Tuning a minibinder against a hydrogenase expression/formation protein

The starting design is a 68-residue helical minibinder that rests its third and fourth helices against a hydrogenase expression/formation protein from Methylocaldum. Every structure and binding effect here is inferred by computation, not observed.

Target sequence, possibly one domain of the protein: MSLSNIFDRLVRNPSVTAVDREGLAEFAARHPQCLVGFFTDPKAHPENTDLAVVLPELLRAFPSLRAAVLKPEAVVATARDYGVAVFPALVFLDEGQVSKIMARIQAWADYHSQIQQWLEPKA

Starting binder: FSPEQEELLAELREFAARGEVTPEQKAEVARKFRALRRKYGDPAFAFEAVRILRKVSDEFADELVDEI

A model of the two together, with the target as the first chain:
Amino acid sequence: MSLSNIFDRLVRNPSVTAVDREGLAEFAARHPQCLVGFFTDPKAHPENTDLAVVLPELLRAFPSLRAAVLKPEAVVATARDYGVAVFPALVFLDEGQVSKIMARIQAWADYHSQIQQWLEPKA
Amino acid sequence: FSPEQEELLAELREFAARGEVTPEQKAEVARKFRALRRKYGDPAFAFEAVRILRKVSDEFADELVDEI
């Protein structure tokens, strides 16, 4: 699967929005808690395909959650702004600020538990 | 995980430890994988199987990912 095909698959999900650097800032303003996906070429790093399949399942498990995915041409430059050094990566944003970075493919249970804890109301 | 799911994951971990898997073993694993996904519908199991296989064969891991 190519990076273009990964991107096309992801944007078919109604809970996923394709963004560039500026669009991500606007997206984060609209969604105080959101996920951001950073993907690179799956032919070089097959784990990019794995996260591309995991993310829609996470959004299905948490129906109110929204994700932005960086357009291929914007991914590397934007990654520096958010402290992402290793791909693929899933970034948790709170009011536009990085709360957590899960880089490389992780276990489903880890993604699910981290999101669940992150979405829990604070006392 | 169910006992059946744990058994398949243990089999995959054995393949990872040996570093090789035959075409016949791939076909058997693929059948078991599909059956367990239909029976339980568990994303955690499916993605864990892919993670283990990626340590052995990117081709085999990609085949399982394509079924998800």

On the binder's third helix, F47 lies against target V53, V54, E57 and W108. Binder P43 and A44 also meet that tryptophan, and R51 rests on target A107. Binder R54 forms a salt bridge with target D50 and, along with D58, contacts target P46. Near the binder's C-terminus, V65 and I68 lean on target V53. All substitutions are in the binder, and each variant is built on the current lead and compared with it.

The first variant, F47L+R54L+D58E, underperforms the start in silico and has no reliable placement. It shrinks the central aromatic side chain, removes the charge that pairs with target D50 and lengthens the acid beside target P46. Any of these could contribute.

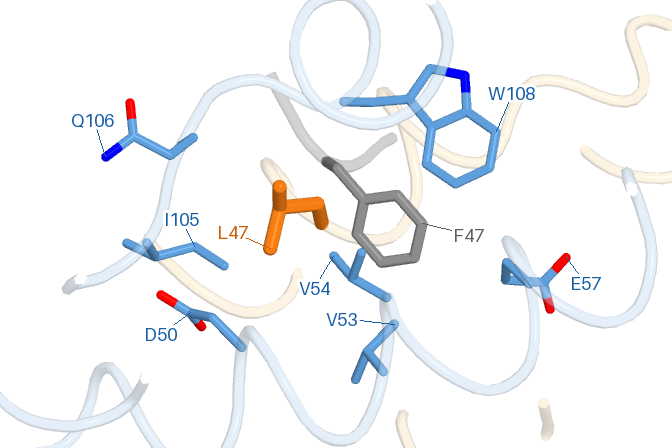
F47L near target V53, V54, E57 and W108, with the old side chain gray, the new one orange and target residues blue. Dashes in these pictures mark polar contacts in a single prediction; the text counts only contacts that most of the models share.

With P43V+F47N+R54Q, computed binding goes down and the docking is again uncertain. Asparagine is a small, polar substitute for a ring lying on target valines and W108, and glutamine cannot form a salt bridge. Their effects cannot be separated from that of replacing the proline.

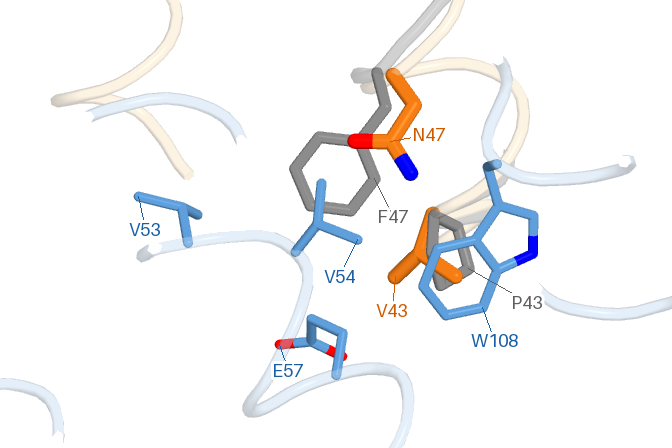
F47N and P43V near target V53, V54, E57 and W108, with the variant laid onto the earlier design's pose.

P43Y+V65K is inferior by the score, with no dependable binding mode. Tyrosine may be too bulky where proline met target W108, or lysine's charge may suit target V53 less well than valine did.

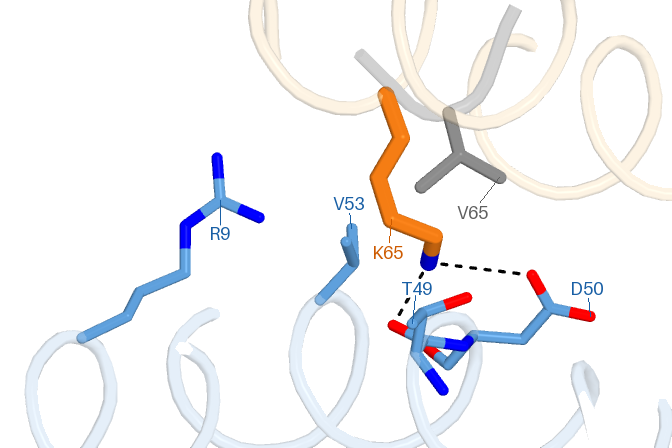
V65K with target R9, T49, D50 and V53.

D58N leaves computed binding about level and is not kept. Asparagine rests on target P46 as aspartate did, suggesting that this contact does not need the negative charge.

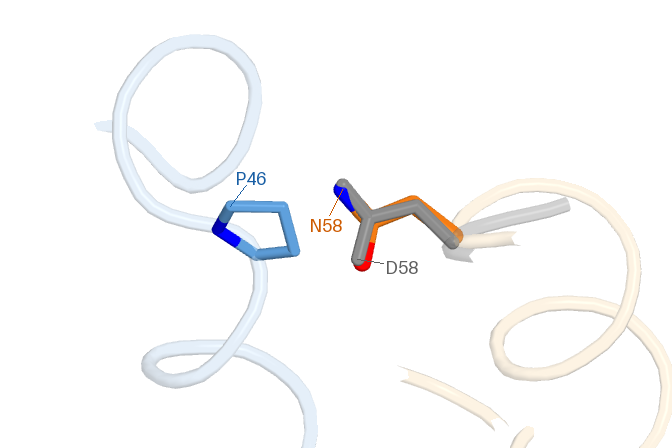
D58N beside target P46.

P43G+V50I outperforms the start in silico and becomes the current lead. Glycine gives up the contact with target W108 and only grazes E57, while isoleucine, like valine, just brushes target D50. The gains appear elsewhere: binder F47 reaches target Y111, and binder E48 settles against target A107 and hydrogen bonds to the backbone of W108. Removing the proline ring may let the helix seat differently, though neither substitution is tested alone.

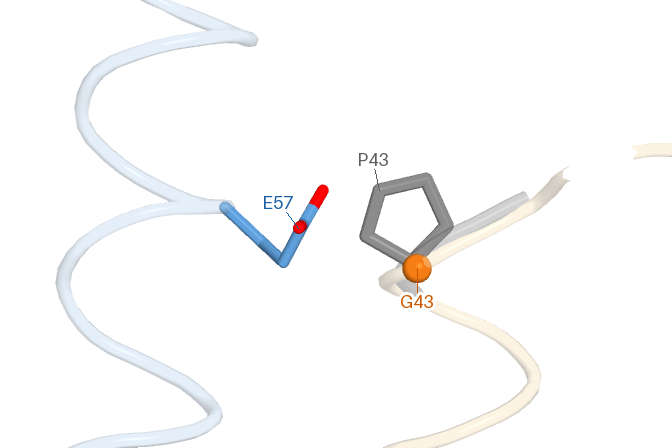
P43G near target E57, with the old binder laid onto the new pose.

Computed binding drops sharply with A44E+E48Y, and the complex becomes poorly defined. A longer, charged side chain replaces the methyl group against target W108, and an aromatic ring replaces the glutamate that bonded to its backbone. Either could disturb the fit at this loop.

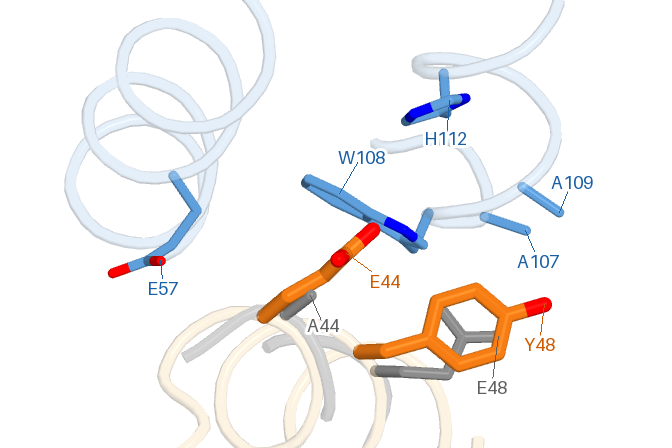
A44E and E48Y near target E57, A107 and W108, with the variant laid onto the earlier design's pose.

A44V+L53A+I68V roughly ties with the current lead by the score and is set aside. Binder V44 reaches target E57 as well as W108, position 53 stays off the interface, and V68 trades target V53 for a faint touch on R9. Binder I50 picks up target V53, binder E48 shifts its packing from target A107 to W108, and binder V65 loses target T49 and V53. Gains and losses may cancel.

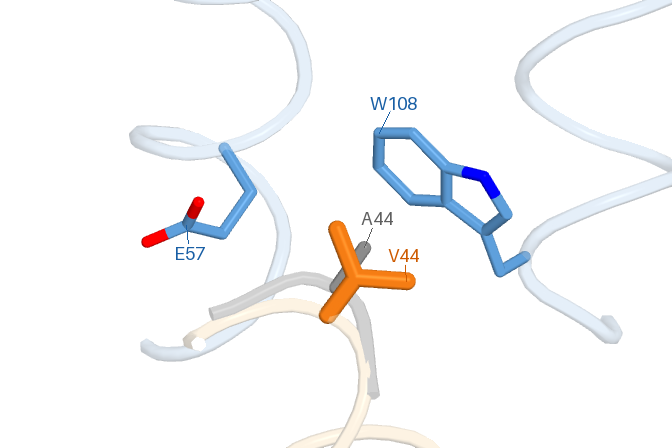
A44V with target E57 and W108.

V56T+D58N+F60L is superior by the score, and all three substitutions are carried forward. Binder N58 keeps the contact with target P46, while positions 56 and 60 have no lasting target contact before or after. Since D58N alone was neutral on the starting design, the others may help through the binder's own packing, but the contacts do not explain the gain.

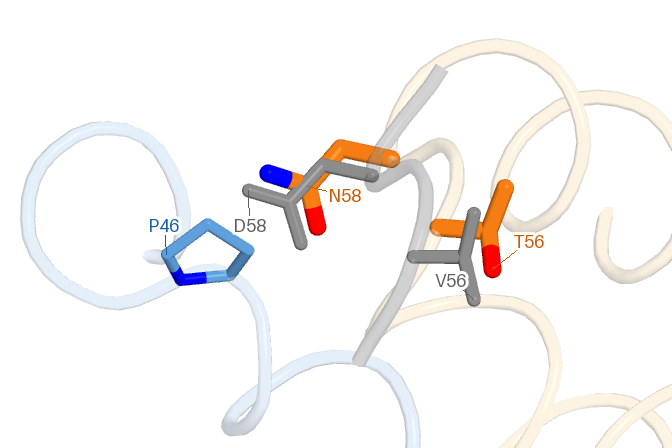
D58N and V56T, with target P46.

For F1M+V65A, computed binding goes up by a large margin, making it the current lead. Binder F1 only skimmed target W108, and methionine makes no consistent contact. Binder V65 lay against target T49 and V53, with a backbone hydrogen bond to R9, whereas alanine only lightly touches those residues and target M1. A smaller side chain might let the fourth helix settle more comfortably, but the contacts give no clear reason, and the credit belongs to the pair.

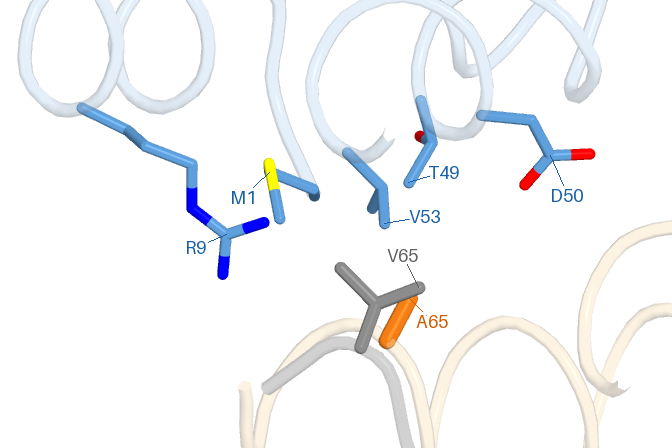
V65A among target M1, R9, T49, D50 and V53.

G43N+R54K underperforms heavily in silico, leaving the binder's position unresolved. Binder R54 had been lying along target P46, E47 and D50, with its salt bridge to D50. Lysine retains the charge but lacks arginine's reach and flat, hydrogen-bonding head. The side chain added near target E57 could also be responsible.

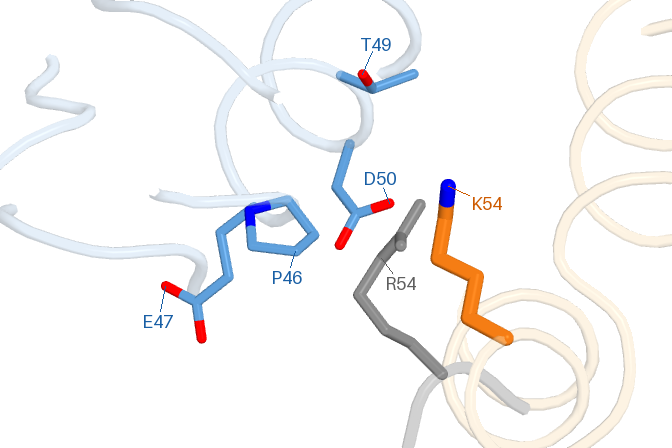
R54K with target P46, E47, T49 and D50.

I50Y alone is far inferior by the score and yields no trustworthy complex. Isoleucine made only glancing contact with target D50, but it sits between binder F47 and R54 on the binding face. A tyrosine ring probably needs more room than this spot offers.

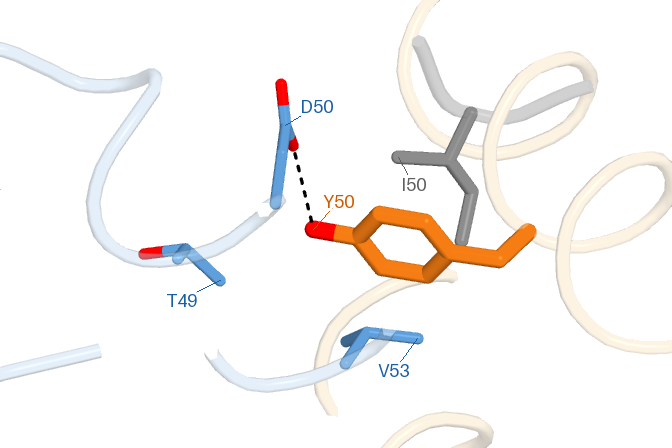
I50Y near target T49, D50 and V53.

I50V+R54Q sends computed binding steeply down, with no settled pose. Valine merely restores the starting residue, so suspicion falls more on glutamine, which removes the ion pair with target D50. The reversion may still play a part.

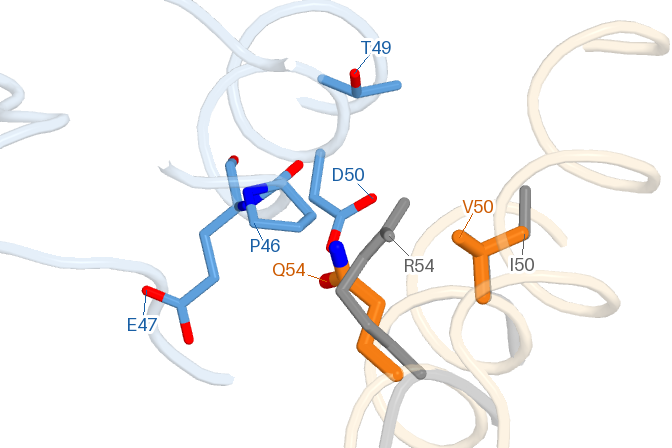
R54Q and I50V near target P46, E47, T49 and D50, with the variant laid onto the earlier design's pose.

In silico, G43A+A65P underperforms by a wide margin, and its placement is unclear. Proline lacks a backbone NH and may distort the fourth helix where it passes target T49 and V53. Alanine is a modest addition near target E57, though even that may matter if the fit depends on glycine.

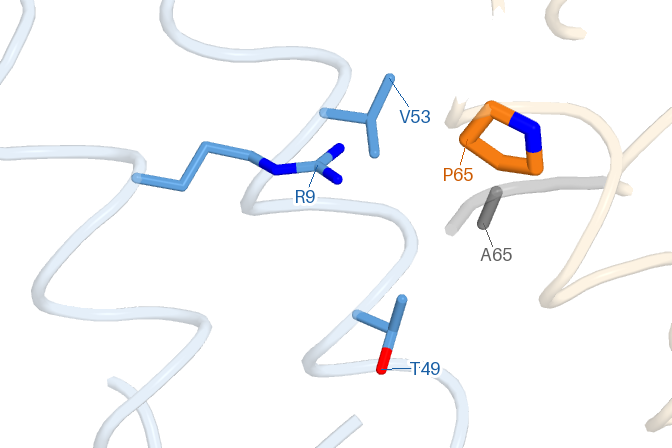
A65P with target R9, T49 and V53.

E48F makes computed binding fall a long way, and the binder no longer docks convincingly. Phenylalanine's side chain cannot make glutamate's hydrogen bond to the backbone of target W108, and it may crowd target A107. Consistent with the earlier E48Y variant, this loop seems to prefer a flexible polar partner to a ring.

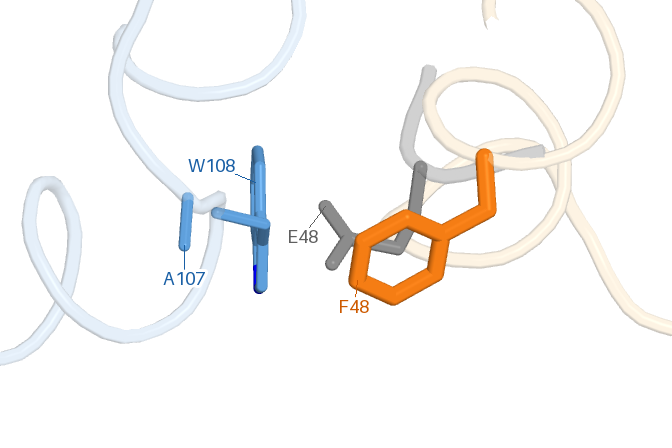
E48F beside target A107 and W108.

By the score, A44P+F47Y+R54K is greatly inferior, and no firm pose emerges. Binder F47 had been nestled among target D50, V53, V54, I105, W108 and Y111, where an added hydroxyl could be hard to bury. Proline also constrains the backbone beside target W108, and lysine alters the pairing with target D50, so the cause stays open.

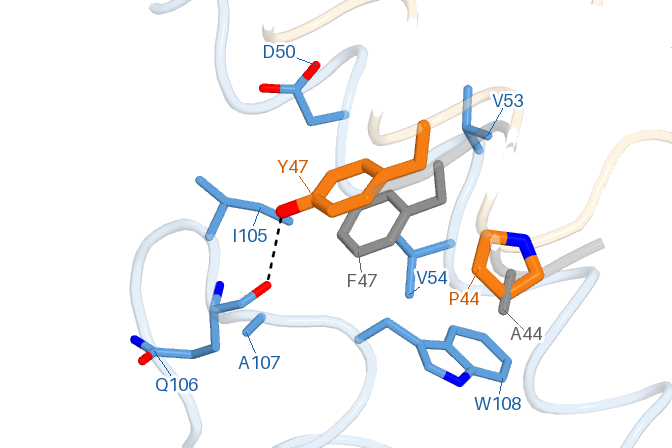
F47Y and A44P near target D50, V53, V54, I105, A107 and W108.

E63Q outperforms the current lead in silico and takes its place. Neither residue at this fourth-helix position has a persistent target contact, so the interface does not account for the result. Removing a negative charge might ease repulsion within the binder's acidic C-terminus or with the target's acidic patch.

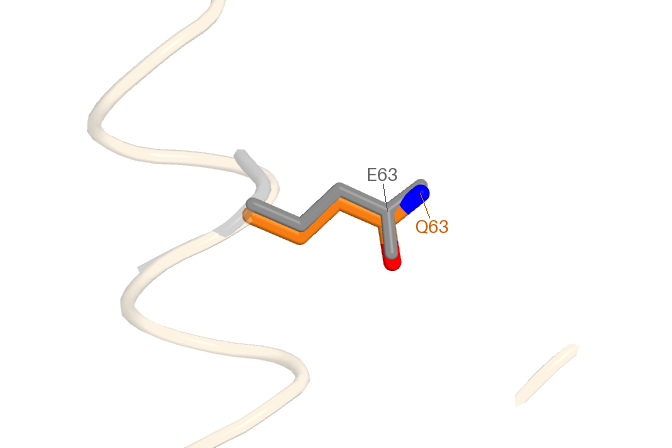
E63Q, with no target residue close enough to be drawn.

Computed binding goes far down for A44K+R54D, and the arrangement of the chains is uncertain. Aspartate puts a negative charge opposite target D50, likely turning attraction into repulsion, while lysine brings length and charge to alanine's place against target W108.

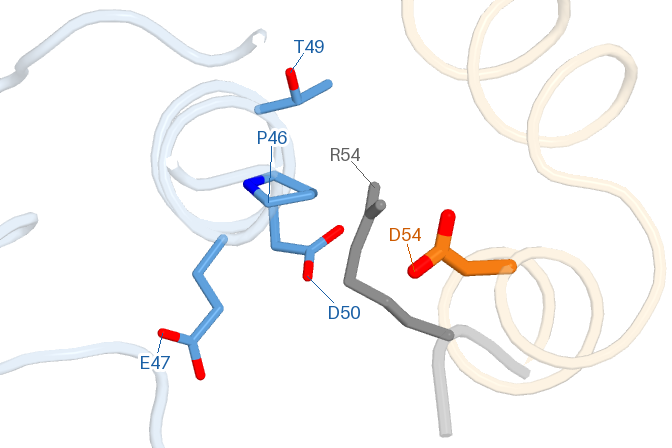
R54D with target P46, E47, T49 and D50.

G43H+I68D is much inferior by the score and cannot be placed with confidence. Histidine adds a ring near target E57. Binder I68 was hydrogen bonded to target R9 through its backbone, which aspartate could in principle preserve, but a charged side chain may be unwelcome near target V53 and E57.

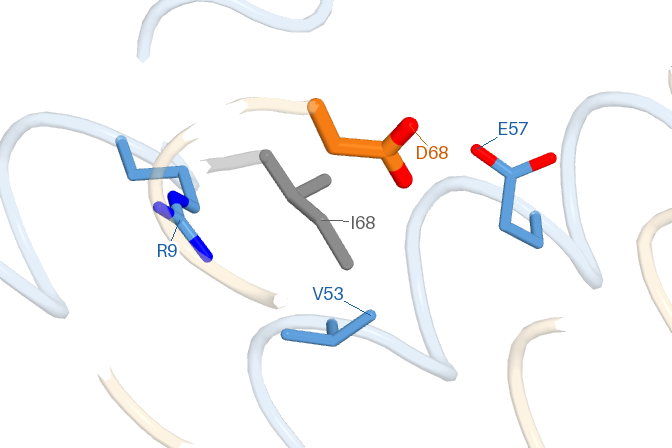
I68D near target R9, V53 and E57.

The best design overall carries F1M+P43G+V50I+V56T+D58N+F60L+E63Q+V65A. It is far superior to the start by the score, and its interface is confidently predicted.

Final binder: MSPEQEELLAELREFAARGEVTPEQKAEVARKFRALRRKYGDGAFAFEAIRILRKTSNELADQLADEI

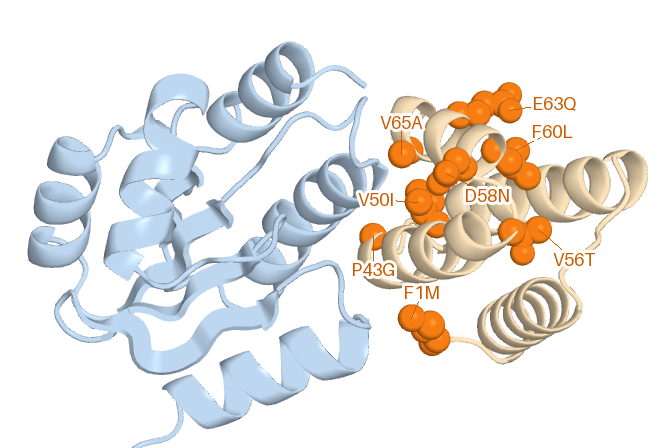
The whole final complex, with the target pale blue, the binder pale orange and the side chains that differ from the start as orange spheres.

The predictions favor a binder with phenylalanine at 47, filling the largely hydrophobic patch around target V53, V54, I105, W108 and Y111, and arginine at 54, paired with target D50. Every variant that replaces either fares worse, though always with other substitutions present. At the target's loop, they favor glutamate at binder 48 for the backbone hydrogen bond to W108, a small nonpolar residue at binder 44, and the untested binder R51 along target I105 and A107. Binder N58 covers target P46, where aspartate appears to serve equally well, and the backbone of binder I68 holds target R9.

Around these contacts, the predictions favor compact side chains: glycine at binder 43, isoleucine at 50 and alanine at 65, each gained in a combination. Neutral glutamine at 63 helps without touching the target. The clearest things to avoid are aromatic rings at binder 48 and 50. Evidence from combined substitutions also argues against larger residues at 43, charge or proline at 44 and 65, and an acid at 68.